# Shaping a minibinder against Death-on-curing protein

The surface that this binder covers on Death-on-curing protein from Eubacteriales is mostly helical, with an adjoining loop. Leucines, isoleucines and aromatic rings lie among lysines, glutamines and a few acidic side chains.

Target sequence: MKRISVEQVIKLHDKLVGATGGHTGVRDFKLLESALNNAYATFDGRDLYEALEAKCANICFCMVYNHPFIDGNKRIGLYVMLILLEYNEMKLDFSQDDLVDLGLGIANGTYKQDYIQKWIIDHKV

Starting minibinder, 93 residues long: SRRAGFFPYLLGVDPLEYLEVLVSFIEDLLEDEEDDDDDNDDFQEVLFRFIYEAAKELKSSPDGSRKYREFKELAKDSNSDLFSELIEEVEAE

The two are predicted to dock like this:
């Protein structure tokens, strides 16, 4: 699977927060590394998250749950997920309203990682 | 429905600000000249696709002609060669 580095995510976050206002900066670098690397964890020599959708959903969820940045954790989590899906050649088709609903459900705790994975699957082209 | 590469409302920015973010991010990636990794080239290609889709959406939107000209001026000031090819593709379609 093609990946995005911690350094690339930090640079992207700085640009996004800079454009919208808010506090730039990493709150907890180890929690950021964990959020980006947990998807590739193995147990007993097997991937814990085997499918691309499962890995990308895990990254999005962990970015929000771990709260590694001072601001914008939901926004960067969703954006990194969408970039990784495209980087790995998965095409999605969704409306702006579909994406806003997903983001709201993640932020208020209604949608967990398995819902995010199903959301990806349901919007594949 | 719109393509996955165009989601300024999630980021809380207008379409032109969204394009500015992506252009600035690619420029930072290009400045890391010591990185010869083929994966970095593929990653840049994904970001160019996102800019391409956003530029097309901006061009076709209400009031889009003025904002699209502003984007072309931004792209010209930032880096002429890479964005010149992208602009040609947007205008051919």
């Amino acid at each position: 699977m093609k990946r995005i580095s911690v350094e690339q995510v930090i640079k992207l976050h700085d640009k996004l927060v800079g454009a919208t206002g808010g506090h730039t900066g990493v709150r907890d670098f180890k929690l950021l590394e964990s959020a980006l690397n947990n998807a590739y964890a193995t147990f007993d020599g097997r991937d814990l998250y085997e499918a691309l959708e499962a890995k990308c959903a895990n990254i999005c969820f962990c970015m929000v749950y771990n709260h590694p940045f001072i601001d914008g954790n939901k926004r960067i989590g969703l954006y990194v997920m969408l970039i990784l899906l495209e980087y790995n050649e998965m095409k999605l088709d969704f409306s702006q309203d579909d994406l806003v609903d997903l983001g709201l459900g993640i932020a208020n705790g209604t949608y967990k990682q398995d819902y995010i994975q199903k959301w990806i699957i349901d919007h594949k082209v | 429905s719109r393509r996955a590469g165009f989601f300024p409302y999630l980021l809380g920015v207008d379409p032109l600000e969204y394009l500015e973010v992506l252009v600035s991010f690619i420029e930072d990636l290009l400045e890391d000249e010591e990185d010869d990794d083929d994966d970095n080239d593929d990653f840049q290609e994904v970001l160019f696709r996102f800019i391409y889709e956003a530029a097309k959406e901006l061009k076709s939107s209400p009031d889009g002609s003025r904002k699209y000209r502003e984007f072309k001026e931004l792209a010209k000031d930032s880096n002429s060669d890479l964005f010149s090819e992208l602009i040609e593709e947007v205008e051919a379609e």

All structures and outcomes here are computed rather than measured, with each mutation's effect inferred from a prediction of the interface. Each trial modifies the parent sequence, meaning the best design so far.

## Trial 1: F6->A

Problem: What happens when F6->A replaces a large ring in the binder's first helix with a methyl group?

Solution: Predicted affinity increases, and A6 enters the parent sequence. The phenylalanine only grazes target Q96, whereas alanine sits against it. Binder V21 also picks up target A19, although binder S24 loses its packing against target K15. A smaller side chain plausibly lets the helix settle closer to the target.

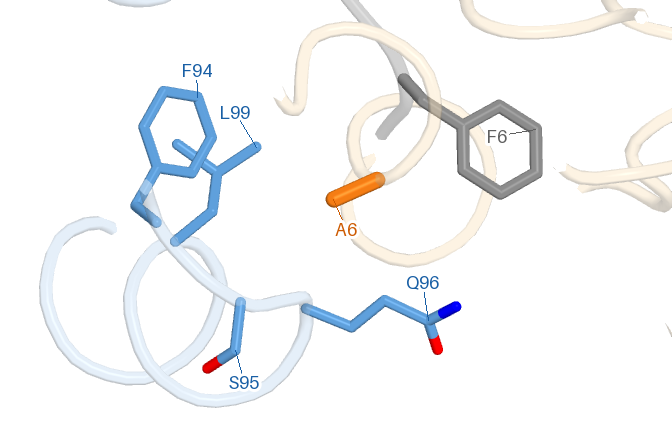
F6->A near target F94, Q96 and L99, with the old binder laid onto the new pose, the old side chain gray, the new one orange and target residues blue. The close-ups each come from a single predicted structure, whose polar contacts are dashed; only those that persist from model to model count as bonds in the text.

## Trial 2: V13->L/F25->Y/K56->I

Problem: How does the binder respond to V13->L/F25->Y/K56->I, in a loop, helix 2 and helix 3 respectively?

Solution: It is predicted to bind better, so all three mutations stay. Valine touches target T20, and the longer leucine reaches A19 too. Binder Y25 keeps the ring's contacts with target K11, L12 and K15 while adding a hydrogen bond to the Q8 backbone. Position 56 makes no lasting contact in either form. Both new interactions could help, but their contributions cannot be separated.

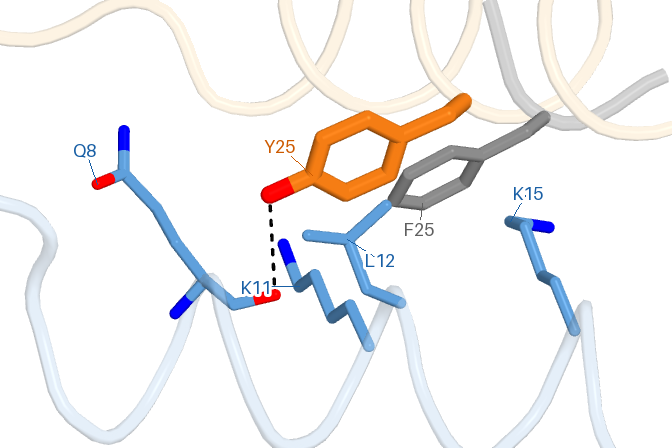
F25->Y among target Q8, K11, L12 and K15.

## Trial 3: Y18->A/F50->Y

Problem: What follows from Y18->A/F50->Y, which removes a ring from helix 2 and adds a hydroxyl in helix 3?

Solution: Predicted affinity decreases sharply, and the parent sequence stands. Binder Y18 both rests against target Y79 and hydrogen-bonds to it, while alanine does neither. Binder Y50 gains a hydrogen bond to the backbone of target L82 but gives up the phenylalanine's contact with Y79. Both mutations thus withdraw from the same target ring, a likely source of the loss.

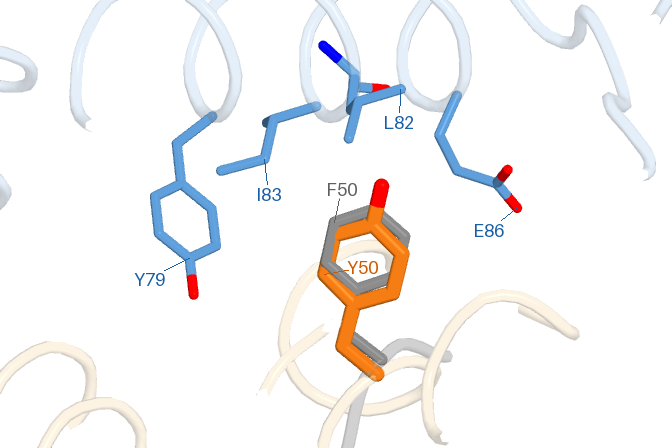
F50->Y beside target Y79, L82, I83 and E86.

## Trial 4: R3->M/G5->V/F43->A

Problem: R3->M/G5->V/F43->A makes helix 1 more hydrophobic and trims a side chain in helix 3. How does the design fare?

Solution: It is predicted to bind far worse and is set aside. Methionine lies against target Y79 and L82, abandoning arginine's salt bridge to E86 and backbone pairing with F94. Valine meets target Q96 more fully than glycine does. Alanine touches target Y87 but leaves the phenylalanine's partners I4, Q8 and I83. The lost polar bonds may matter, though no mutation is tested alone here.

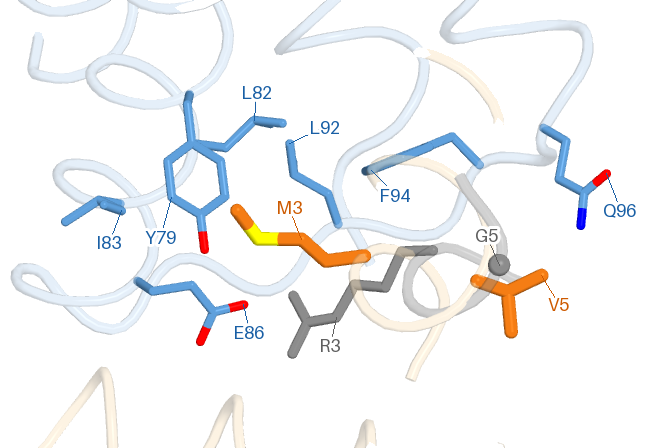
R3->M/G5->V with target Y79, L82, E86, F94 and Q96.

## Trial 5: F7->I/F43->G/F50->L

Problem: What is the effect of removing three binder phenylalanines from helices 1 and 3 through F7->I/F43->G/F50->L?

Solution: Predicted affinity is about unchanged, and the parent sequence is retained. Binder I7 keeps target Y79 and F94 but loses L82, while binder G43 and L50 hardly reach the target. Meanwhile, binder R2 gains contact with target F94, and binder R3 bonds to the backbone of target L92. These gains may offset the lost packing, or the three rings may contribute less than their size suggests.

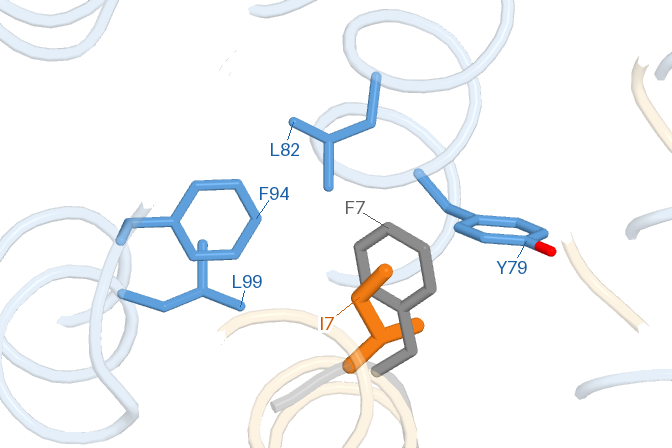
F7->I near target Y79, L82, F94 and L99.

## Trial 6: L10->E/Y25->H

Problem: What does L10->E/Y25->H do by placing an acid in helix 1 and a smaller ring in helix 2?

Solution: A large decrease in predicted affinity rules the pair out. Glutamate forms a salt bridge with target K74, but it also brings charge against the hydrophobic L78, L99 and V100, where shedding water is probably costly. Histidine lacks tyrosine's bond to the target Q8 backbone and its contact with K15. Either mutation could be responsible.

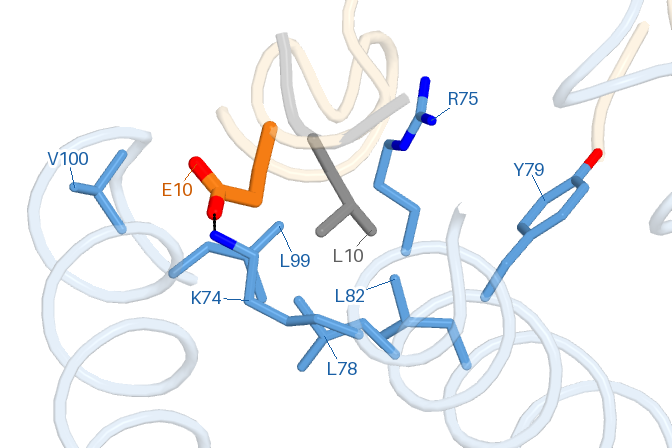
L10->E among target K74, L78, Y79, L99 and V100.

## Trial 7: A6->F/Y18->Q

Problem: What comes of A6->F/Y18->Q, restoring the original ring in helix 1 and putting an amide in helix 2?

Solution: The variant is predicted to bind much worse, and neither mutation is kept. In the parent sequence, A6 nestles against target F94, Q96 and L99, whereas phenylalanine only brushes that area. Glutamine preserves neither of binder Y18's interactions with target Y79. Trials 1 and 3 suggest that both mutations may contribute.

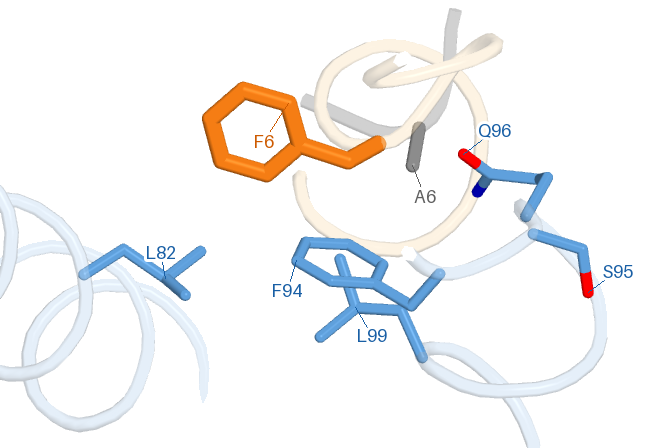
A6->F beside target L82, F94, Q96 and L99.

## Trial 8: G5->S

Problem: How does G5->S, adding a small polar side chain to helix 1, affect the design?

Solution: Predicted affinity increases, and S5 is carried forward. Glycine makes only glancing contact with target Q96, but with serine a backbone hydrogen bond links the two positions. Nearby, binder R3 gains packing against target K91 and hydrogen bonds with L92 and D93. Serine is less flexible than glycine and may steady this end of the binder against the target's loop.

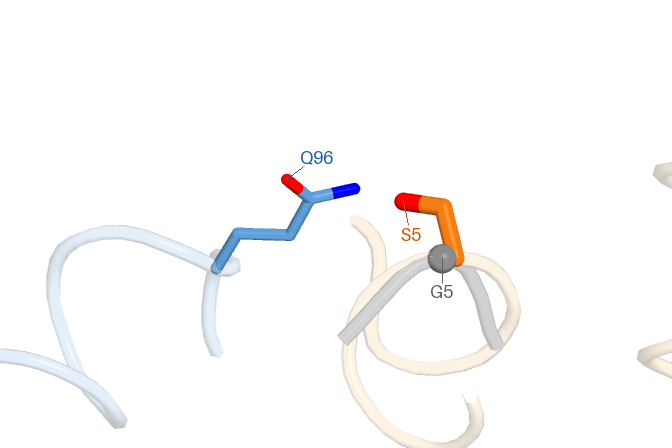
G5->S next to target Q96.

## Trial 9: Y18->R

Problem: What happens when Y18->R exchanges an aromatic ring in helix 2 for a long, positively charged side chain?

Solution: The binder is predicted to bind far worse, so Y18 stays. Arginine still touches target Y79 but hydrogen-bonds to Q96 instead. The whole pose shifts, and binder R3 loses its salt bridge with target E86. This single mutation suggests that the tyrosine pairing helps position the binder, consistent with the losses in the trials containing A18 and Q18.

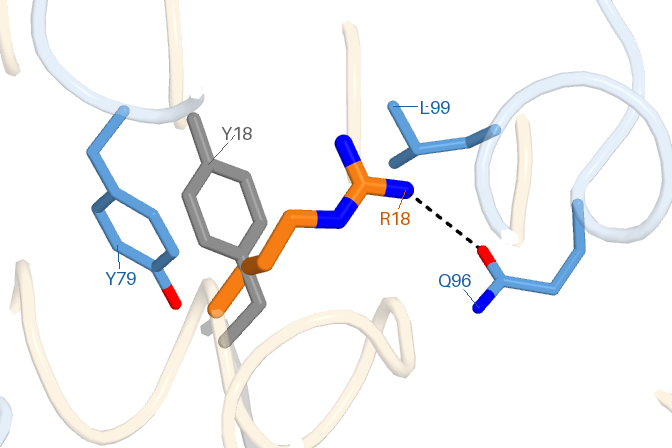
Y18->R with target Y79, Q96 and L99, the old binder overlaid on the new pose.

## Trial 10: Y9->K/D42->E

Problem: Y9->K/D42->E adds a charge to helix 1 and lengthens an acid in helix 3. What is the result?

Solution: The pair is predicted to bind better and joins the parent sequence. Lysine touches target Q96 and V100, just as tyrosine does. Glutamate preserves the salt bridge to target K2 but drops the contact with Y87. These local contacts do not explain the gain, which may come indirectly from binder S5's added packing and hydrogen bonding with target Q96.

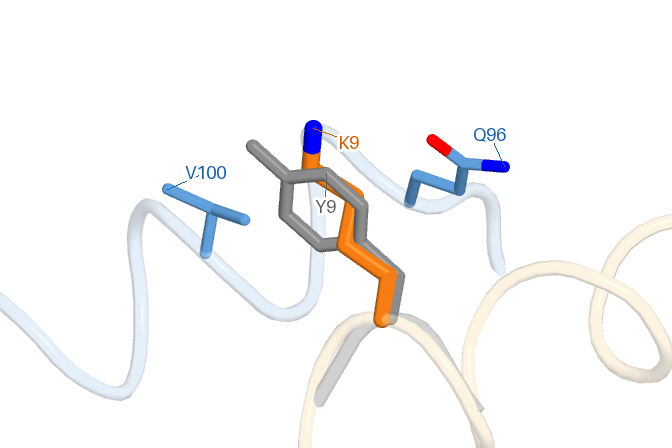
Y9->K beside target Q96 and V100.

## Trial 11: R2->E

Problem: What does reversing a charge at the start of helix 1 with R2->E do?

Solution: Predicted affinity hardly moves, and R2 remains. Glutamate loses the salt bridge to target D93 and packs against S95 in place of F94, but the backbone hydrogen bond with D93 survives. The side chain's charge therefore seems to matter little here.

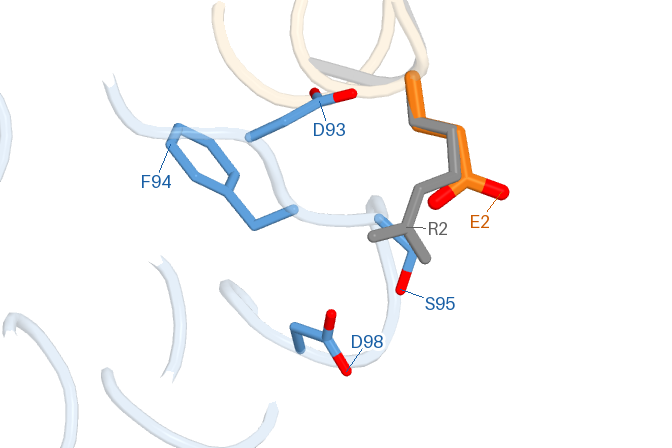
R2->E near target D93, F94, S95 and D98.

## Trial 12: D32->E

Problem: How does the design respond when D32->E extends an acid in helix 2 by one carbon?

Solution: It is predicted to bind about equally well, and the parent sequence keeps D32. Either acid forms a salt bridge with target K11, whose flexible side chain can presumably accommodate both lengths.

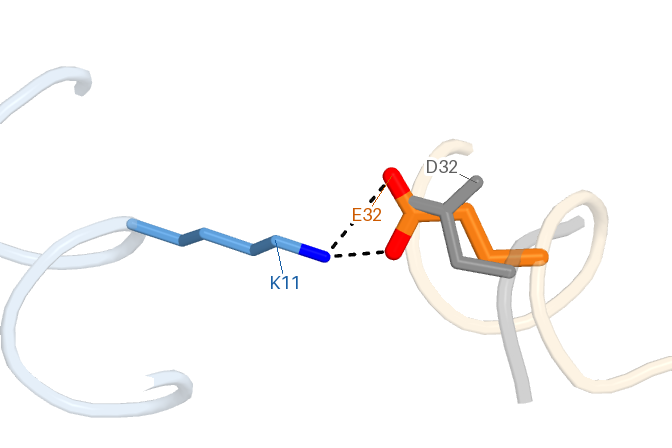
D32->E opposite target K11.

## Trial 13: R3->T

Problem: What follows when R3->T puts a short, uncharged side chain early in helix 1?

Solution: Predicted affinity decreases, and the mutation is dropped. Arginine forms a salt bridge with target E86 and hydrogen bonds along L92, D93 and F94. Threonine retains only the packing against target F94, and binder R2 and S5 each lose hydrogen bonding too. Arginine's network apparently outweighs any repulsion from nearby target K91.

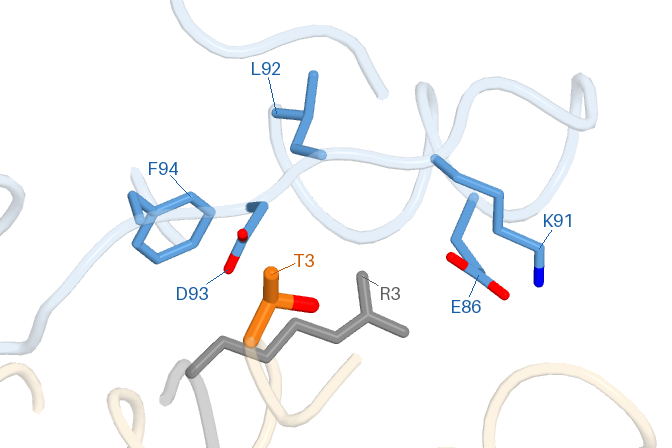
R3->T with target E86, K91, L92, D93 and F94.

## Trial 14: S1->H

Problem: What is the effect of S1->H, which enlarges the binder's first residue?

Solution: There is little change in predicted affinity, so S1 is retained. Serine hydrogen-bonds to target D93, while histidine merely skims K91 and D93. Chain ends tend to be mobile and exposed to water, which may make this bond inexpensive to lose.

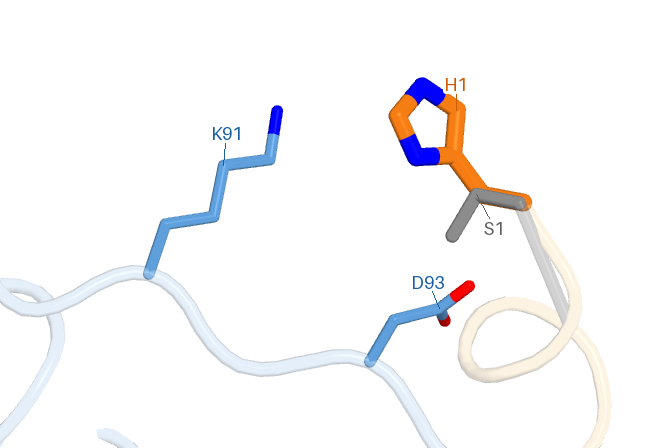
S1->H near target K91 and D93.

## Trial 15: L10->F/Y25->W

Problem: How does L10->F/Y25->W fare, with bulkier side chains in helices 1 and 2?

Solution: Predicted affinity decreases steeply, leaving the parent sequence in place. Phenylalanine keeps target L78 and L99 but trades Y79 for K74 and R75. Tryptophan keeps target L12 and the bond to the Q8 backbone but trades K11 and K15 for I4 and I83. Farther away, binder R2 and R3 lose hydrogen bonds to the target's loop, so one or both larger rings may disturb how the binder sits.

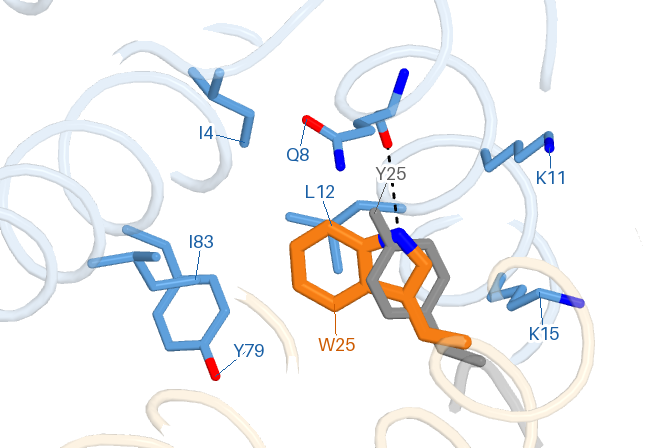
Y25->W among target I4, Q8, K11, L12, K15 and I83.

## Trial 16: L10->A/D32->E/K76->E

Problem: What results from L10->A/D32->E/K76->E, spread across helices 1, 2 and 4?

Solution: This variant is predicted to bind worse and is not adopted. Alanine touches target L99 and V100 but falls short of leucine's partners L78 and Y79. Binder E32 maintains the salt bridge with target K11, and position 76 has no stable target contact before or after. Since D32->E alone is neutral in trial 12, the missing leucine is the likeliest cause.

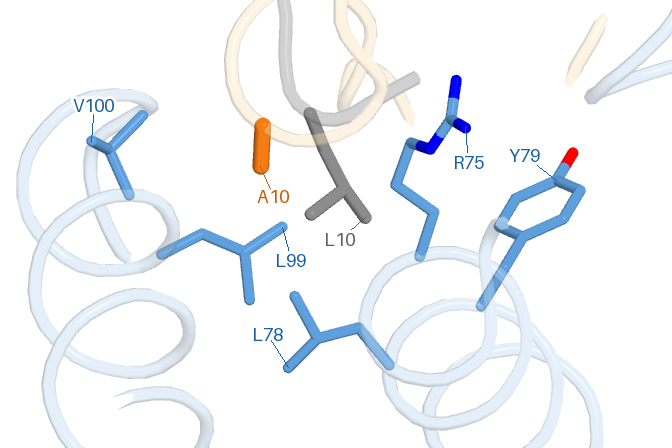
L10->A with target R75, L78, Y79, L99 and V100.

## Trial 17: L10->A

Problem: What does L10->A in helix 1 do by itself?

Solution: Predicted affinity decreases, so L10 stays. Alanine again contacts target L99 and V100 while losing L78 and Y79, and a new salt bridge between binder K9 and target D97 evidently does not compensate. Together with the glutamate and phenylalanine trials, this suggests a site suited to a medium-sized hydrophobic side chain.

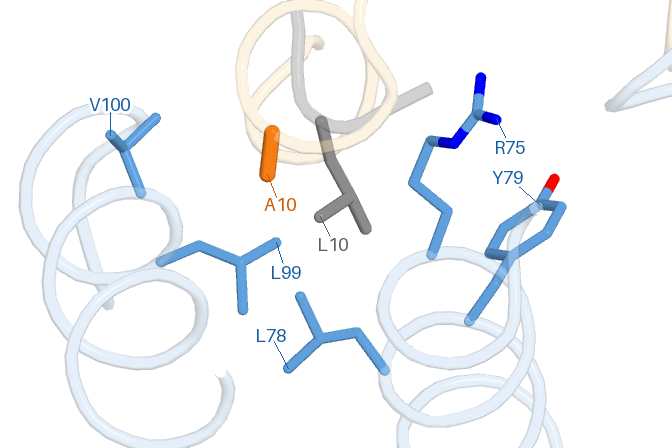
L10->A amid target R75, L78, Y79, L99 and V100.

## The resulting design

The best design comes from trial 10 and is predicted to bind far better than the start. It carries G5->S/F6->A/Y9->K/V13->L/F25->Y/D42->E/K56->I.

Final sequence: SRRASAFPKLLGLDPLEYLEVLVSYIEDLLEDEEDDDDDNDEFQEVLFRFIYEAAIELKSSPDGSRKYREFKELAKDSNSDLFSELIEEVEAE

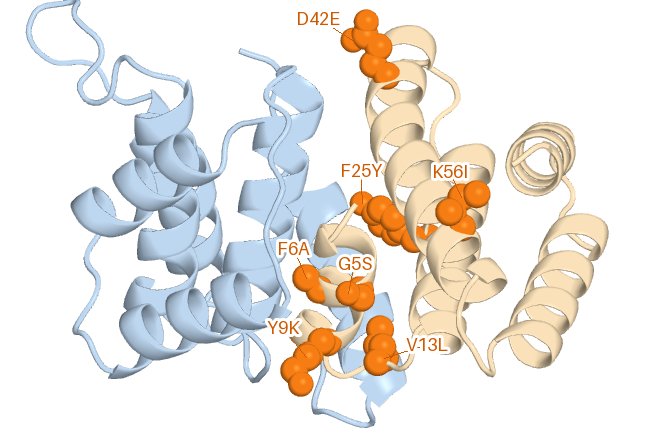
The whole final complex, with the target pale blue, the binder pale orange and side chains that differ from the start as orange spheres.

## What this target wants from a binder

The predictions favor a first helix fitted closely to the target's stretch from K91 to Q96. That means arginine at binder position 3 to engage the loop and target E86, serine at 5 to meet target Q96, and a small residue such as alanine at 6. They also favor leucine at binder position 10, against target L78, Y79 and L99, and tyrosine at 18, offering both a ring and a hydrogen bond to target Y79.

Binder L13, against target A19 and T20, and binder Y25, bonded to the target Q8 backbone, appear favorable too, though the evidence comes only from combined mutations. Binder positions 1, 2 and 32 tolerate the substitutions tried, and the rings at 7, 43 and 50 are replaceable in at least one combination.

The predictions disfavor replacing binder Y18, shortening R3, or putting bulk at position 6. They also argue against shrinking binder L10 and, less certainly, against charging or enlarging it, even when the replacement makes new contacts.